# Editing a nanobody against maize profilin-8

The target is profilin-8 from Zea mays: SWQAYVDEHLMCEIEGHHLTSAAIVGHDGAAWAQSTAFPEFKTEDMANIMKDFDEPGHLAPTGLFLGPTKYMVIQGEPGAVIRGKKGSGGITVKKTGQALVVGIYDEPMTPGQCNMVVERLGDYLLKQGL

The starting binder is a nanobody (VHH), numbered sequentially rather than by an antibody scheme: QLQLVESGGGLVQAGGSLRLSCTASGSANIMGWFRQGPGKEREFVASITVGSGSPYYVDSVKGRFTISRDNAKNTLYLQMNSLKSEDTAVYYCAAYIIRGGDGYRHWGKGTRVTVSS

Modelled complex:
């Protein structure tokens, strides 16, 4: 199930640490699954993220919003991965053919560990045609 | 209970074209095509979101294959142009149903495509 992907493959332990929250969201902004603590978000939040994947740099001047939370956009992979920072934590968004894989972390998890967990599942979904 | 029925497979010469069809008995959120060549594992070919019609392709078929859907007929198509011997495979229709965070994938029985040189 989609919830099993979130619970077992995103919220799993990575080198002794866990994501704070995670979700798999369709390109239309509808959540396929999410962890209990995943922030509420607006339809326009996902639309803006999708626009940045289509037009890289769209989010850089304004930031990435998830509801009331703003992340500073940092070096990502145009069309494939958006990465953001807020304080000691951050967010990674991996685009697949049909979905967005979203992971939110805070210390002691590192940005690299978040990227690895999120992008690993994203790459798997791409191979499955998702 | 969702059923997927493929058709349109056959024998075709290299450089030729075929159009595969897959009719679904019910609603799905995402539909796609996979293929399994001789001695290989099943691999992804193309998918499409039912609502938005957003397509996604594996690199080896981009520019040659086109996935599309007729919403009124609940039918998925794969237009295959410029076929190569490497495209020889059984092609499977797949459909994904997403339901309150619980989703699953259905398979058709497959349709055989043979590309001769």
């Amino acid at each position: 199930s989609w919830q099993a992907y979130v619970d077992e493959h995103l919220m799993c332990e990575i080198e002794g640490h866990h994501l704070t929250s995670a979700a798999i969201v369709g390109h239309d902004g509808a959540a396929w699954a999410q962890s209990t603590a995943f922030p509420e978000f607006k339809t326009e939040d996902m639309a803006n993220i999708m626009k940045d994947f289509d037009e890289p740099g769209h989010l850089a001047p304004t930031g990435l919003f998830l509801g009331p939370t703003k992340y500073m956009v940092i070096q990502g992979e145009p069309g494939a991965v958006i990465r953001g920072k807020k304080g000691s934590g951050g967010i990674t968004v991996k685009k697949t053919g049909q979905a967005l894989v979203v992971g939110i972390y805070d210390e002691p998890m590192t940005p690299g560990q978040c990227n690895m967990v999120v992008e690993r599942l994203g790459d798997y979904l791409l191979k499955q045609g998702l | 209970q969702l059923q997927l029925v493929e058709s349109g497979g056959g024998l075709v010469q290299a450089g030729g074209s075929l159009r595969l069809s897959c009719t679904a008995s019910g609603s799905a959120n995402i539909m796609g095509w996979f293929r399994q060549g001789p001695g290989k594992e099943r691999e992804f070919v193309a998918s499409i979101t039912v609502g938005s019609g957003s397509p996604y392709y594996v690199d080896s078929v981009k520019g040659r294959f086109t996935i599309s859907r007729d919403n009124a007929k609940n039918t998925l198509y794969l237009q295959m142009n410029s076929l190569k011997s490497e495209d020889t495979a059984v092609y499977y229709c797949a459909a994904y149903i997403i339901r309150g965070g619980d989703g699953y994938r259905h398979w058709g029985k497959g349709t055989r495509v043979t590309v001769s040189s």

All structures and outcomes here are computed predictions, and none comes from an experiment.

## Step 1: Thr49Asn

Q: The starting nanobody cannot be placed reliably on the target, so its Thr49 has no assignable contacts. Does Thr49Asn retain, exceed or fall short of its predicted binding?

A: It far exceeds it and becomes the working design. Asn49 only grazes target Gln98, so its direct contacts do not explain such a large gain.

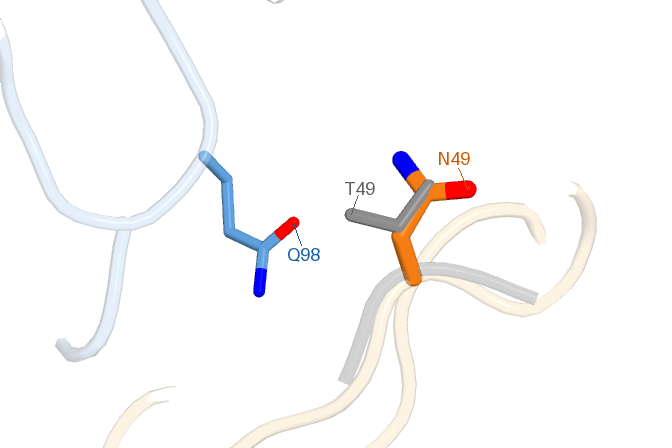
Thr49Asn near target Gln98, with the old side chain in gray, the new one in orange and the target in blue. The close-ups each come from a single predicted structure, whose polar contacts are dashed; the text follows the consensus of the predictions, so the two can differ.

## Step 2: Ile48Thr

Q: Binder Ile48 makes only faint contact with target Gln98. Is Ile48Thr predicted to outperform the working design?

A: No, the two are about on par, and Ile48 stays. Thr48 is just as peripheral. Binder Phe44 and Tyr96 gain packing on target Gln128 and Trp2, respectively, and binder Tyr56 hydrogen-bonds to the target's Leu126 backbone, with no net benefit.

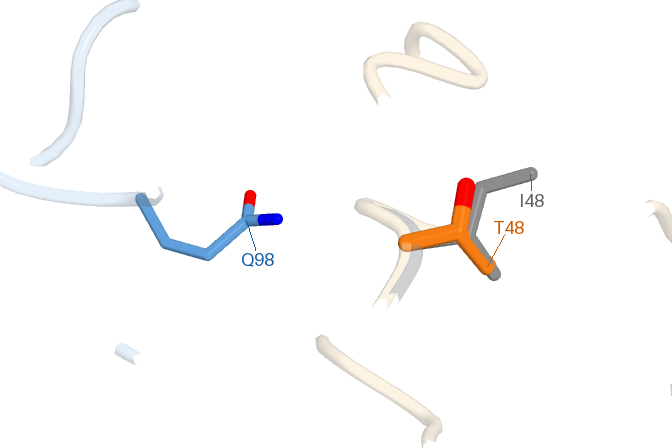
Ile48Thr beside target Gln98.

## Step 3: Tyr96Met

Q: Binder Tyr96 hydrogen-bonds to the backbone of target Gln128 and rests against target Leu130. What is the expected binding outcome of Tyr96Met?

A: Probably much improved binding, and the edit is carried forward. Met96 nestles against target Trp2, Trp32 and Leu130. Binder Tyr56 and Asp102 gain hydrogen bonds to the target backbone at Leu126 and Ser1, respectively, while binder Phe34 and Arg105 release target Gln128 and binder Ile98 leaves target Trp2. A flexible, nonpolar side chain likely fits this hydrophobic cluster better than a rigid ring.

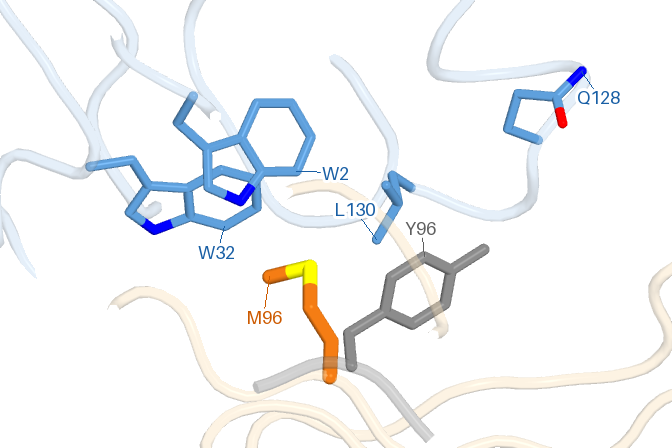
Tyr96Met among target Trp2, Trp32, Gln128 and Leu130.

## Step 4: Ile98Leu

Q: Binder Ile98 lies against target Trp32. Could you say whether Ile98Leu gains or loses predicted affinity relative to the working design?

A: Neither, to any clear degree, so Ile98 remains. Leu98 reaches target Trp2 as well as Trp32, and binder Phe34 meets target Gln128 again. The two equally sized aliphatic residues seem interchangeable here.

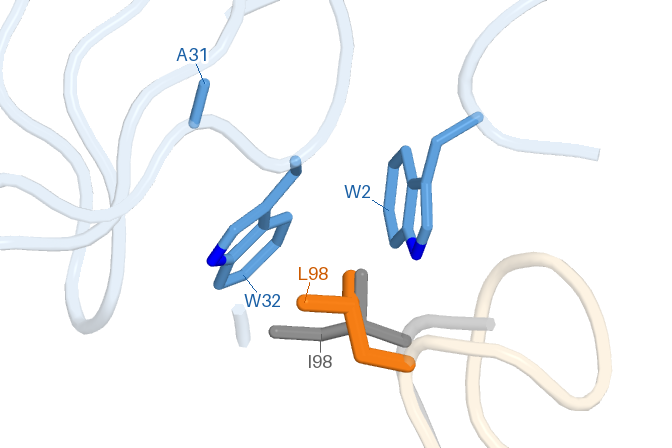
Ile98Leu with target Trp2, Ala31 and Trp32.

## Step 5: Ile98Phe

Q: Ile98Phe puts an aromatic ring where the binder's isoleucine meets target Trp32. Does it retain, exceed or fall short of the working design's modelled binding?

A: It falls far short. Phe98 still touches target Trp32, but binder Ser54 loses its backbone hydrogen bond to target Gln98, and binder Tyr56 loses both bonding and packing with target Leu126. The larger ring may push the nanobody out of position.

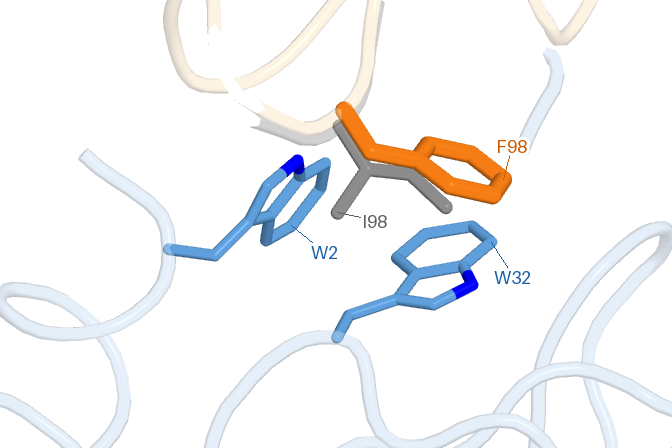
Ile98Phe beside target Trp2 and Trp32.

## Step 6: Gly101Trp

Q: Binder Gly101 brushes target Ser1 and Trp2. Is it fair to expect Gly101Trp to bind better than the working design?

A: No, it is predicted to underperform. The Trp101 backbone hydrogen-bonds to target Trp2, and the backbone of binder Asn49 to target Gln98. These gains do not explain the decline; perhaps the loop needs glycine's flexibility or small size.

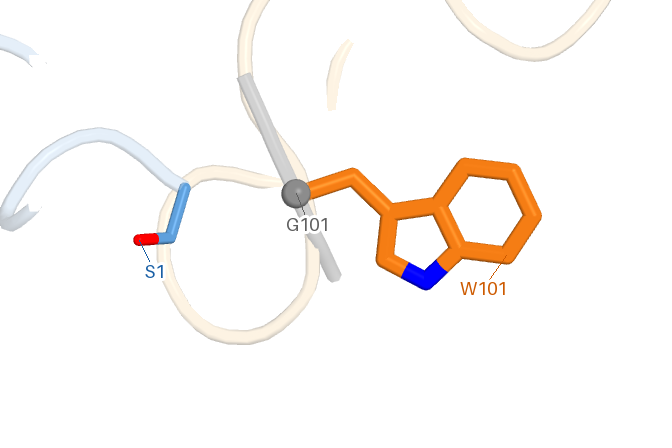
Gly101Trp near target Ser1.

## Step 7: Met96Trp

Q: Binder Met96 sits against target Trp2, Trp32 and Leu130. What is Met96Trp expected to do to binding?

A: Probably diminish it greatly. Trp96 keeps only target Leu130. Binder Gly101 gains backbone hydrogen bonds with target Trp2, Gln3 and Trp32, but binder Tyr56 and Asp102 lose their bonds to target Leu126 and Ser1. The indole is likely too bulky for the space methionine fills, forcing the loop to rearrange.

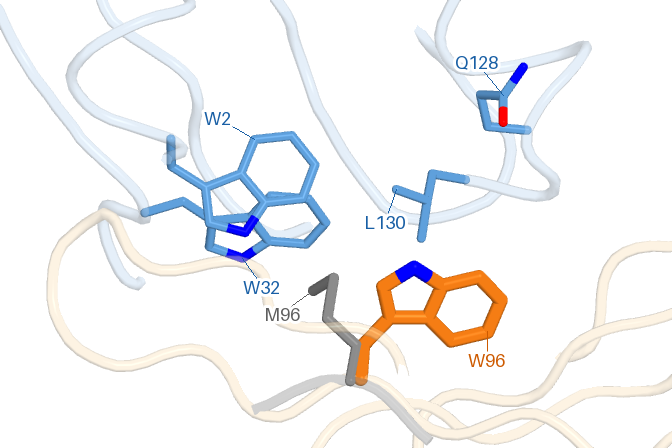
Met96Trp among target Trp2, Trp32, Gln128 and Leu130.

## Step 8: Ile48Gln

Q: Binder Ile48 scarcely reaches target Gln98. Does Ile48Gln gain or lose computed affinity against the working design?

A: Neither; it comes out about level and is not adopted. Gln48 makes the same marginal contact, and nothing changes elsewhere, which suggests that this side chain contributes little directly.

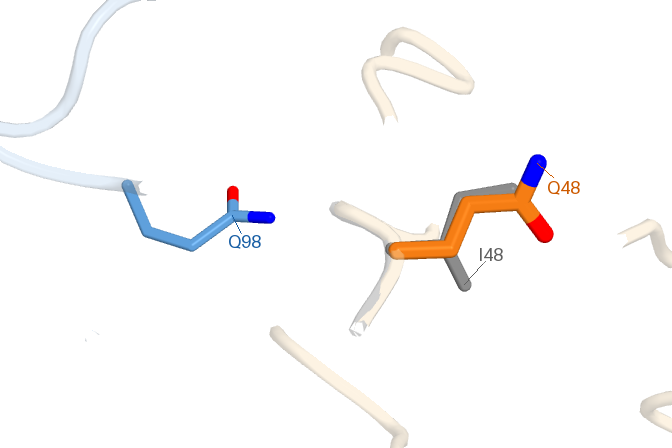
Ile48Gln beside target Gln98.

## Step 9: Met96Leu

Q: Met96Leu keeps a nonpolar binder residue at the spot touching target Trp2, Trp32 and Leu130. Does predicted binding match, exceed or fall short of the working design's?

A: It falls short. Leu96 holds target Trp2 and Leu130 but misses Trp32. The backbone of binder Ile98 gains a hydrogen bond to target Trp2, while binder Ser54 and Tyr56 lose theirs to target Gln98 and Leu126. Hydrophobicity alone seems insufficient, as branched leucine lacks methionine's reach.

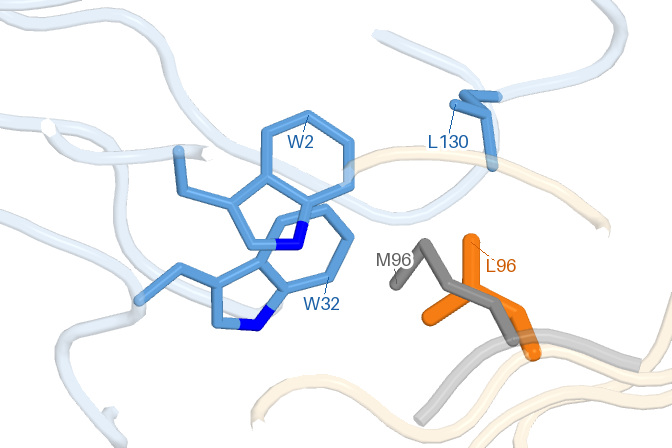
Met96Leu with target Trp2, Trp32 and Leu130.

## Step 10: Asn49Tyr

Q: Binder Asn49 lightly touches target Asp28 and Gln98. Does Asn49Tyr outperform the working design in modelled binding?

A: No, it underperforms. Tyr49 presses against target Gly26, Asp28, Trp32 and Gln98, hydrogen-bonding to Asp28 and Trp32. However, binder Tyr56 loses its bond to target Leu126. Making room for the ring may cost more across the interface than it earns locally.

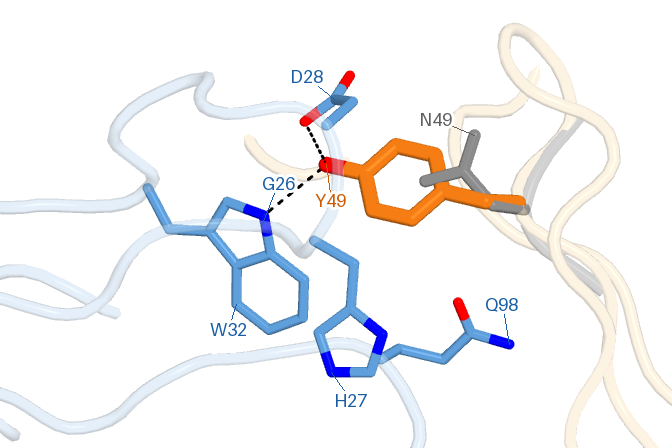
Asn49Tyr among target Gly26, His27, Asp28, Trp32 and Gln98.

## Step 11: Asn49Thr

Q: Asn49Thr restores the starting residue in place of the asparagine that skims target Asp28 and Gln98. What binding outcome is expected?

A: Probably diminished binding. Thr49 hydrogen-bonds to target Gln98, but binder Ile30 comes off target Trp32 and binder Tyr56 loses its bond to target Leu126. The direction agrees with step 1, and threonine's branching next to the backbone may be the difficulty.

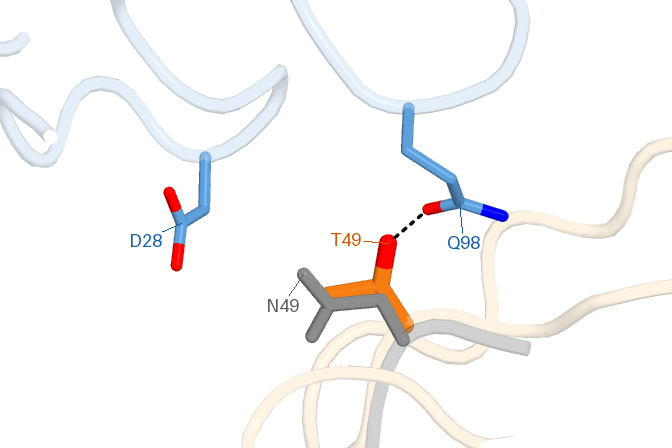
Asn49Thr near target Asp28 and Gln98.

## Step 12: Ile48Tyr

Q: Binder Ile48 is at the edge of contact with target Gln98. Can you tell whether Ile48Tyr gains or loses predicted affinity?

A: It is predicted to lose affinity relative to the working design. Tyr48 hardly engages target Gln98 either, and the bond from binder Tyr56 to target Leu126 disappears. The effect is presumably indirect.

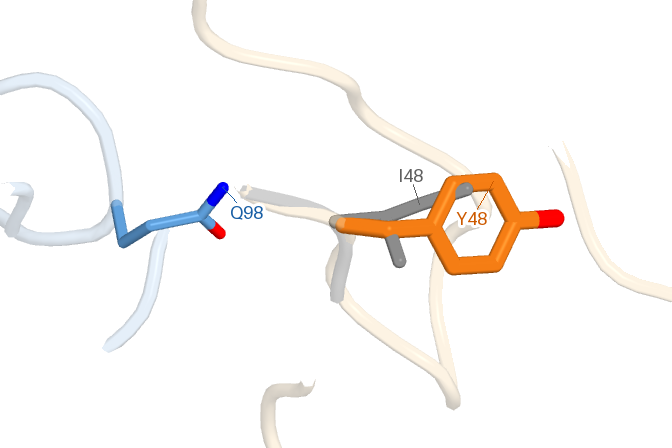
Ile48Tyr beside target Gln98.

## Step 13: Tyr104Val

Q: Binder Tyr104 lies over target Gly129 and Leu130 and hydrogen-bonds to the Gly129 backbone. Does Tyr104Val retain, exceed or fall short of the working design's computed binding?

A: It falls far short, and the nanobody no longer has a dependable placement. Valine offers neither the ring's reach nor its hydroxyl, which suggests that Tyr104 anchors the binder to the target's C-terminal end.

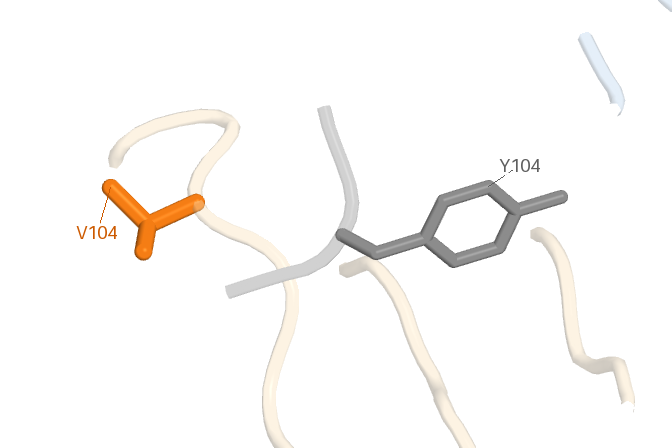
Tyr104Val, with the old binder laid onto the new pose and no target residue close enough to draw.

## Step 14: Ile48Asn

Q: Ile48Asn puts a short amide where the binder's isoleucine grazes target Gln98. Is it predicted to outperform the working design?

A: No, it underperforms. Asn48 remains peripheral, but binder Ser54 and Tyr56 lose their hydrogen bonds to target Gln98 and Leu126, and Tyr56 also leaves target Gly129. Local contacts do not explain why threonine and glutamine are tolerated here while asparagine and tyrosine are not.

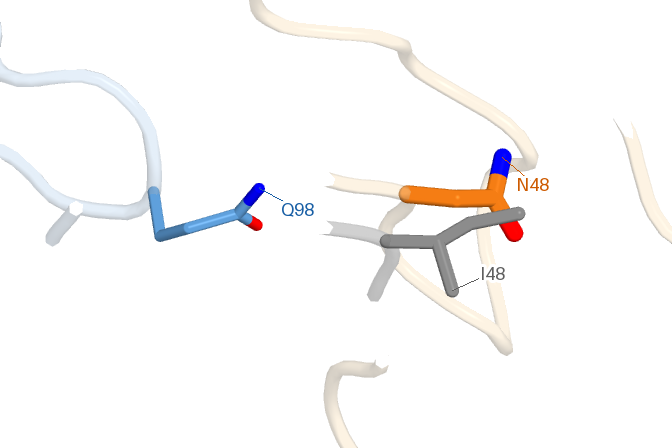
Ile48Asn next to target Gln98.

## Step 15: Ser47Gln

Q: Binder Ser47 forms a hydrogen bond with target Gln98. What is the expected effect of Ser47Gln on binding?

A: Probably much weaker binding, with no trustworthy arrangement of the complex from which to read contacts. Glutamine can also form hydrogen bonds, so its extra length is the likelier problem.

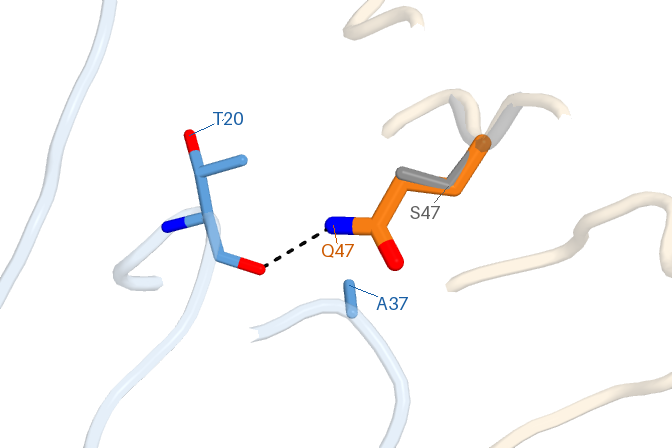
Ser47Gln, with the old binder laid onto the new pose and target Thr20 and Ala37 drawn.

## Step 16: Tyr56Ser

Q: Binder Tyr56 contacts target Gly97, Leu126, Gly129 and Leu130, and hydrogen-bonds to the Leu126 backbone. Would you expect Tyr56Ser to gain or lose affinity relative to the working design?

A: It loses predicted affinity. Ser56 reaches only target Gly97. Binder Ser54 also loses its bond to target Gln98, although binder Phe34 picks up target Gln128. Serine keeps a hydroxyl but is apparently too short to span this patch.

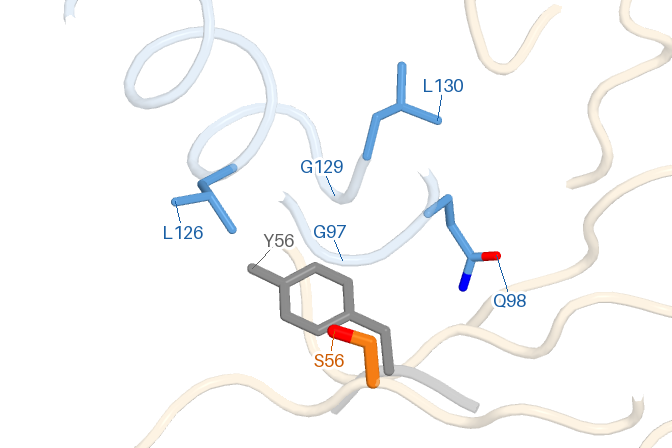
Tyr56Ser with target Gly97, Gln98, Leu126, Gly129 and Leu130.

## Step 17: Met96Glu

Q: Met96Glu places a carboxylate where the binder's methionine meets target Trp2, Trp32 and Leu130. Does it retain, exceed or fall short of the working design's predicted binding?

A: It falls short. Glu96 hydrogen-bonds to target Trp2 but gives up methionine's packing. Binder Ile98 and Gly101 gain contacts with target Trp2, and binder Asp102 with target Tyr5, while binder Ser54 and Tyr56 lose their hydrogen bonds to the target. A charge is probably costly to bury among these nonpolar residues.

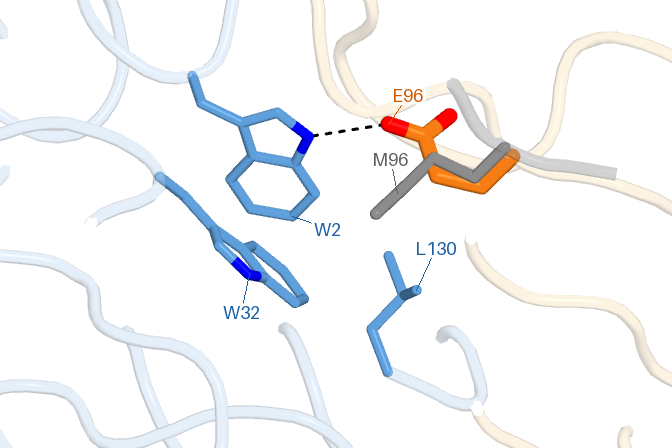
Met96Glu among target Trp2, Trp32 and Leu130.

## Step 18: Ser47His

Q: Ser47His replaces the binder serine that hydrogen-bonds to target Gln98. Is this variant modelled to bind better than the working design?

A: No, it underperforms by a wide margin, and its position on the target becomes uncertain. Together with step 15, this suggests that position 47 has room only for a small side chain.

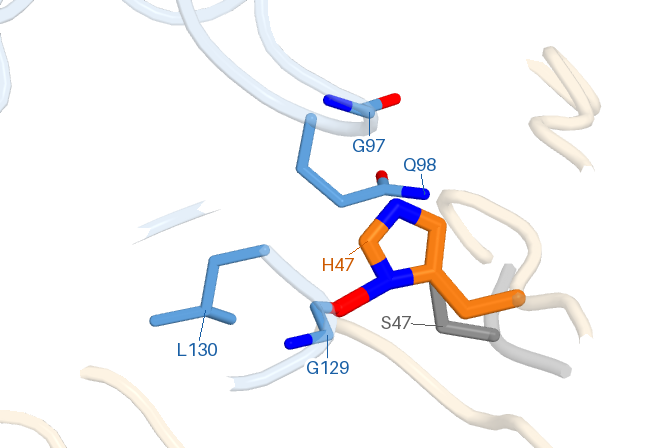
Ser47His with target Gly97, Gln98, Gly129 and Leu130.

## Step 19: Asn49Ser

Q: Binder Asn49 has only glancing contact with target Asp28 and Gln98. What is the expected binding outcome of Asn49Ser?

A: Probably improved binding, and the edit joins the working design. The Ser49 backbone hydrogen-bonds to target Gln98, binder Ser52 settles against target Asp28, and binder Ser54 bonds to target His27. A smaller, unbranched side chain plausibly lets this loop sit closer to the target.

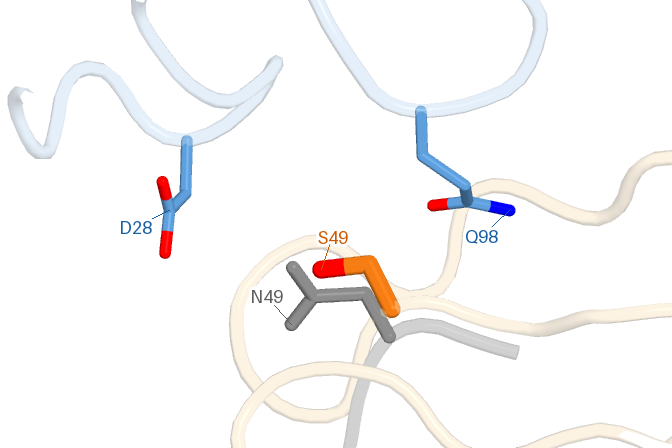
Asn49Ser near target Asp28 and Gln98.

## What this target wants from a binder

The best design overall is Thr49Ser + Tyr96Met, with a confidently modelled interface and far better predicted binding than the start: QLQLVESGGGLVQAGGSLRLSCTASGSANIMGWFRQGPGKEREFVASISVGSGSPYYVDSVKGRFTISRDNAKNTLYLQMNSLKSEDTAVYYCAAMIIRGGDGYRHWGKGTRVTVSS

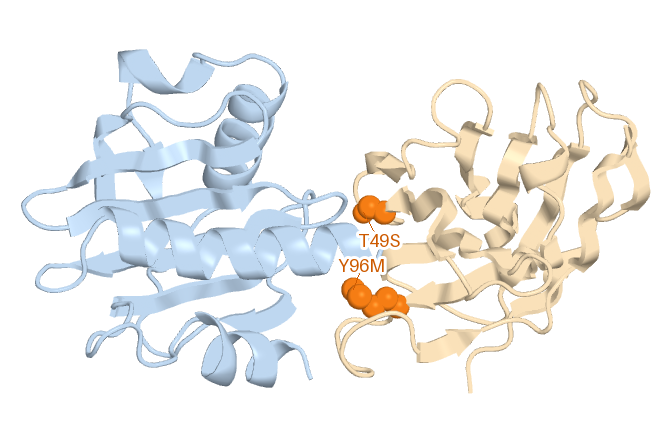
The final complex, with the target in pale blue, the binder in pale orange and the side chains from Thr49Ser + Tyr96Met as orange spheres.

The predictions favor a flexible, nonpolar side chain against the target's Trp2, Trp32 and Leu130. Methionine at binder position 96 touches all three, which tyrosine, tryptophan, leucine and glutamate do not. Binder Ile30 and Ile98 add packing on target Trp32, and position 98 accepts leucine but not phenylalanine. Nearby, binder Asp102 rests on target Ser1, Trp2 and Tyr5, and glycine is preferred to tryptophan at binder position 101.

At the target's C-terminal end, they favor two binder tyrosines that combine packing with hydrogen bonds to the target backbone: Tyr56 at target Leu126 and Tyr104 at target Gly129. Shortening either weakens predicted binding, most severely at 104. The Tyr56 bond disappears in many poorer variants, although gaining it in step 2 is not enough to improve the design.

Around target His27, Asp28 and Gln98, they favor small polar residues, with binder serines at 47, 49, 52 and 54. Larger side chains at 47 and threonine or tyrosine at 49 are best avoided, as are asparagine and tyrosine at the peripheral position 48. Throughout, extra contacts at one residue seem to count for little if they unsettle the rest of the interface.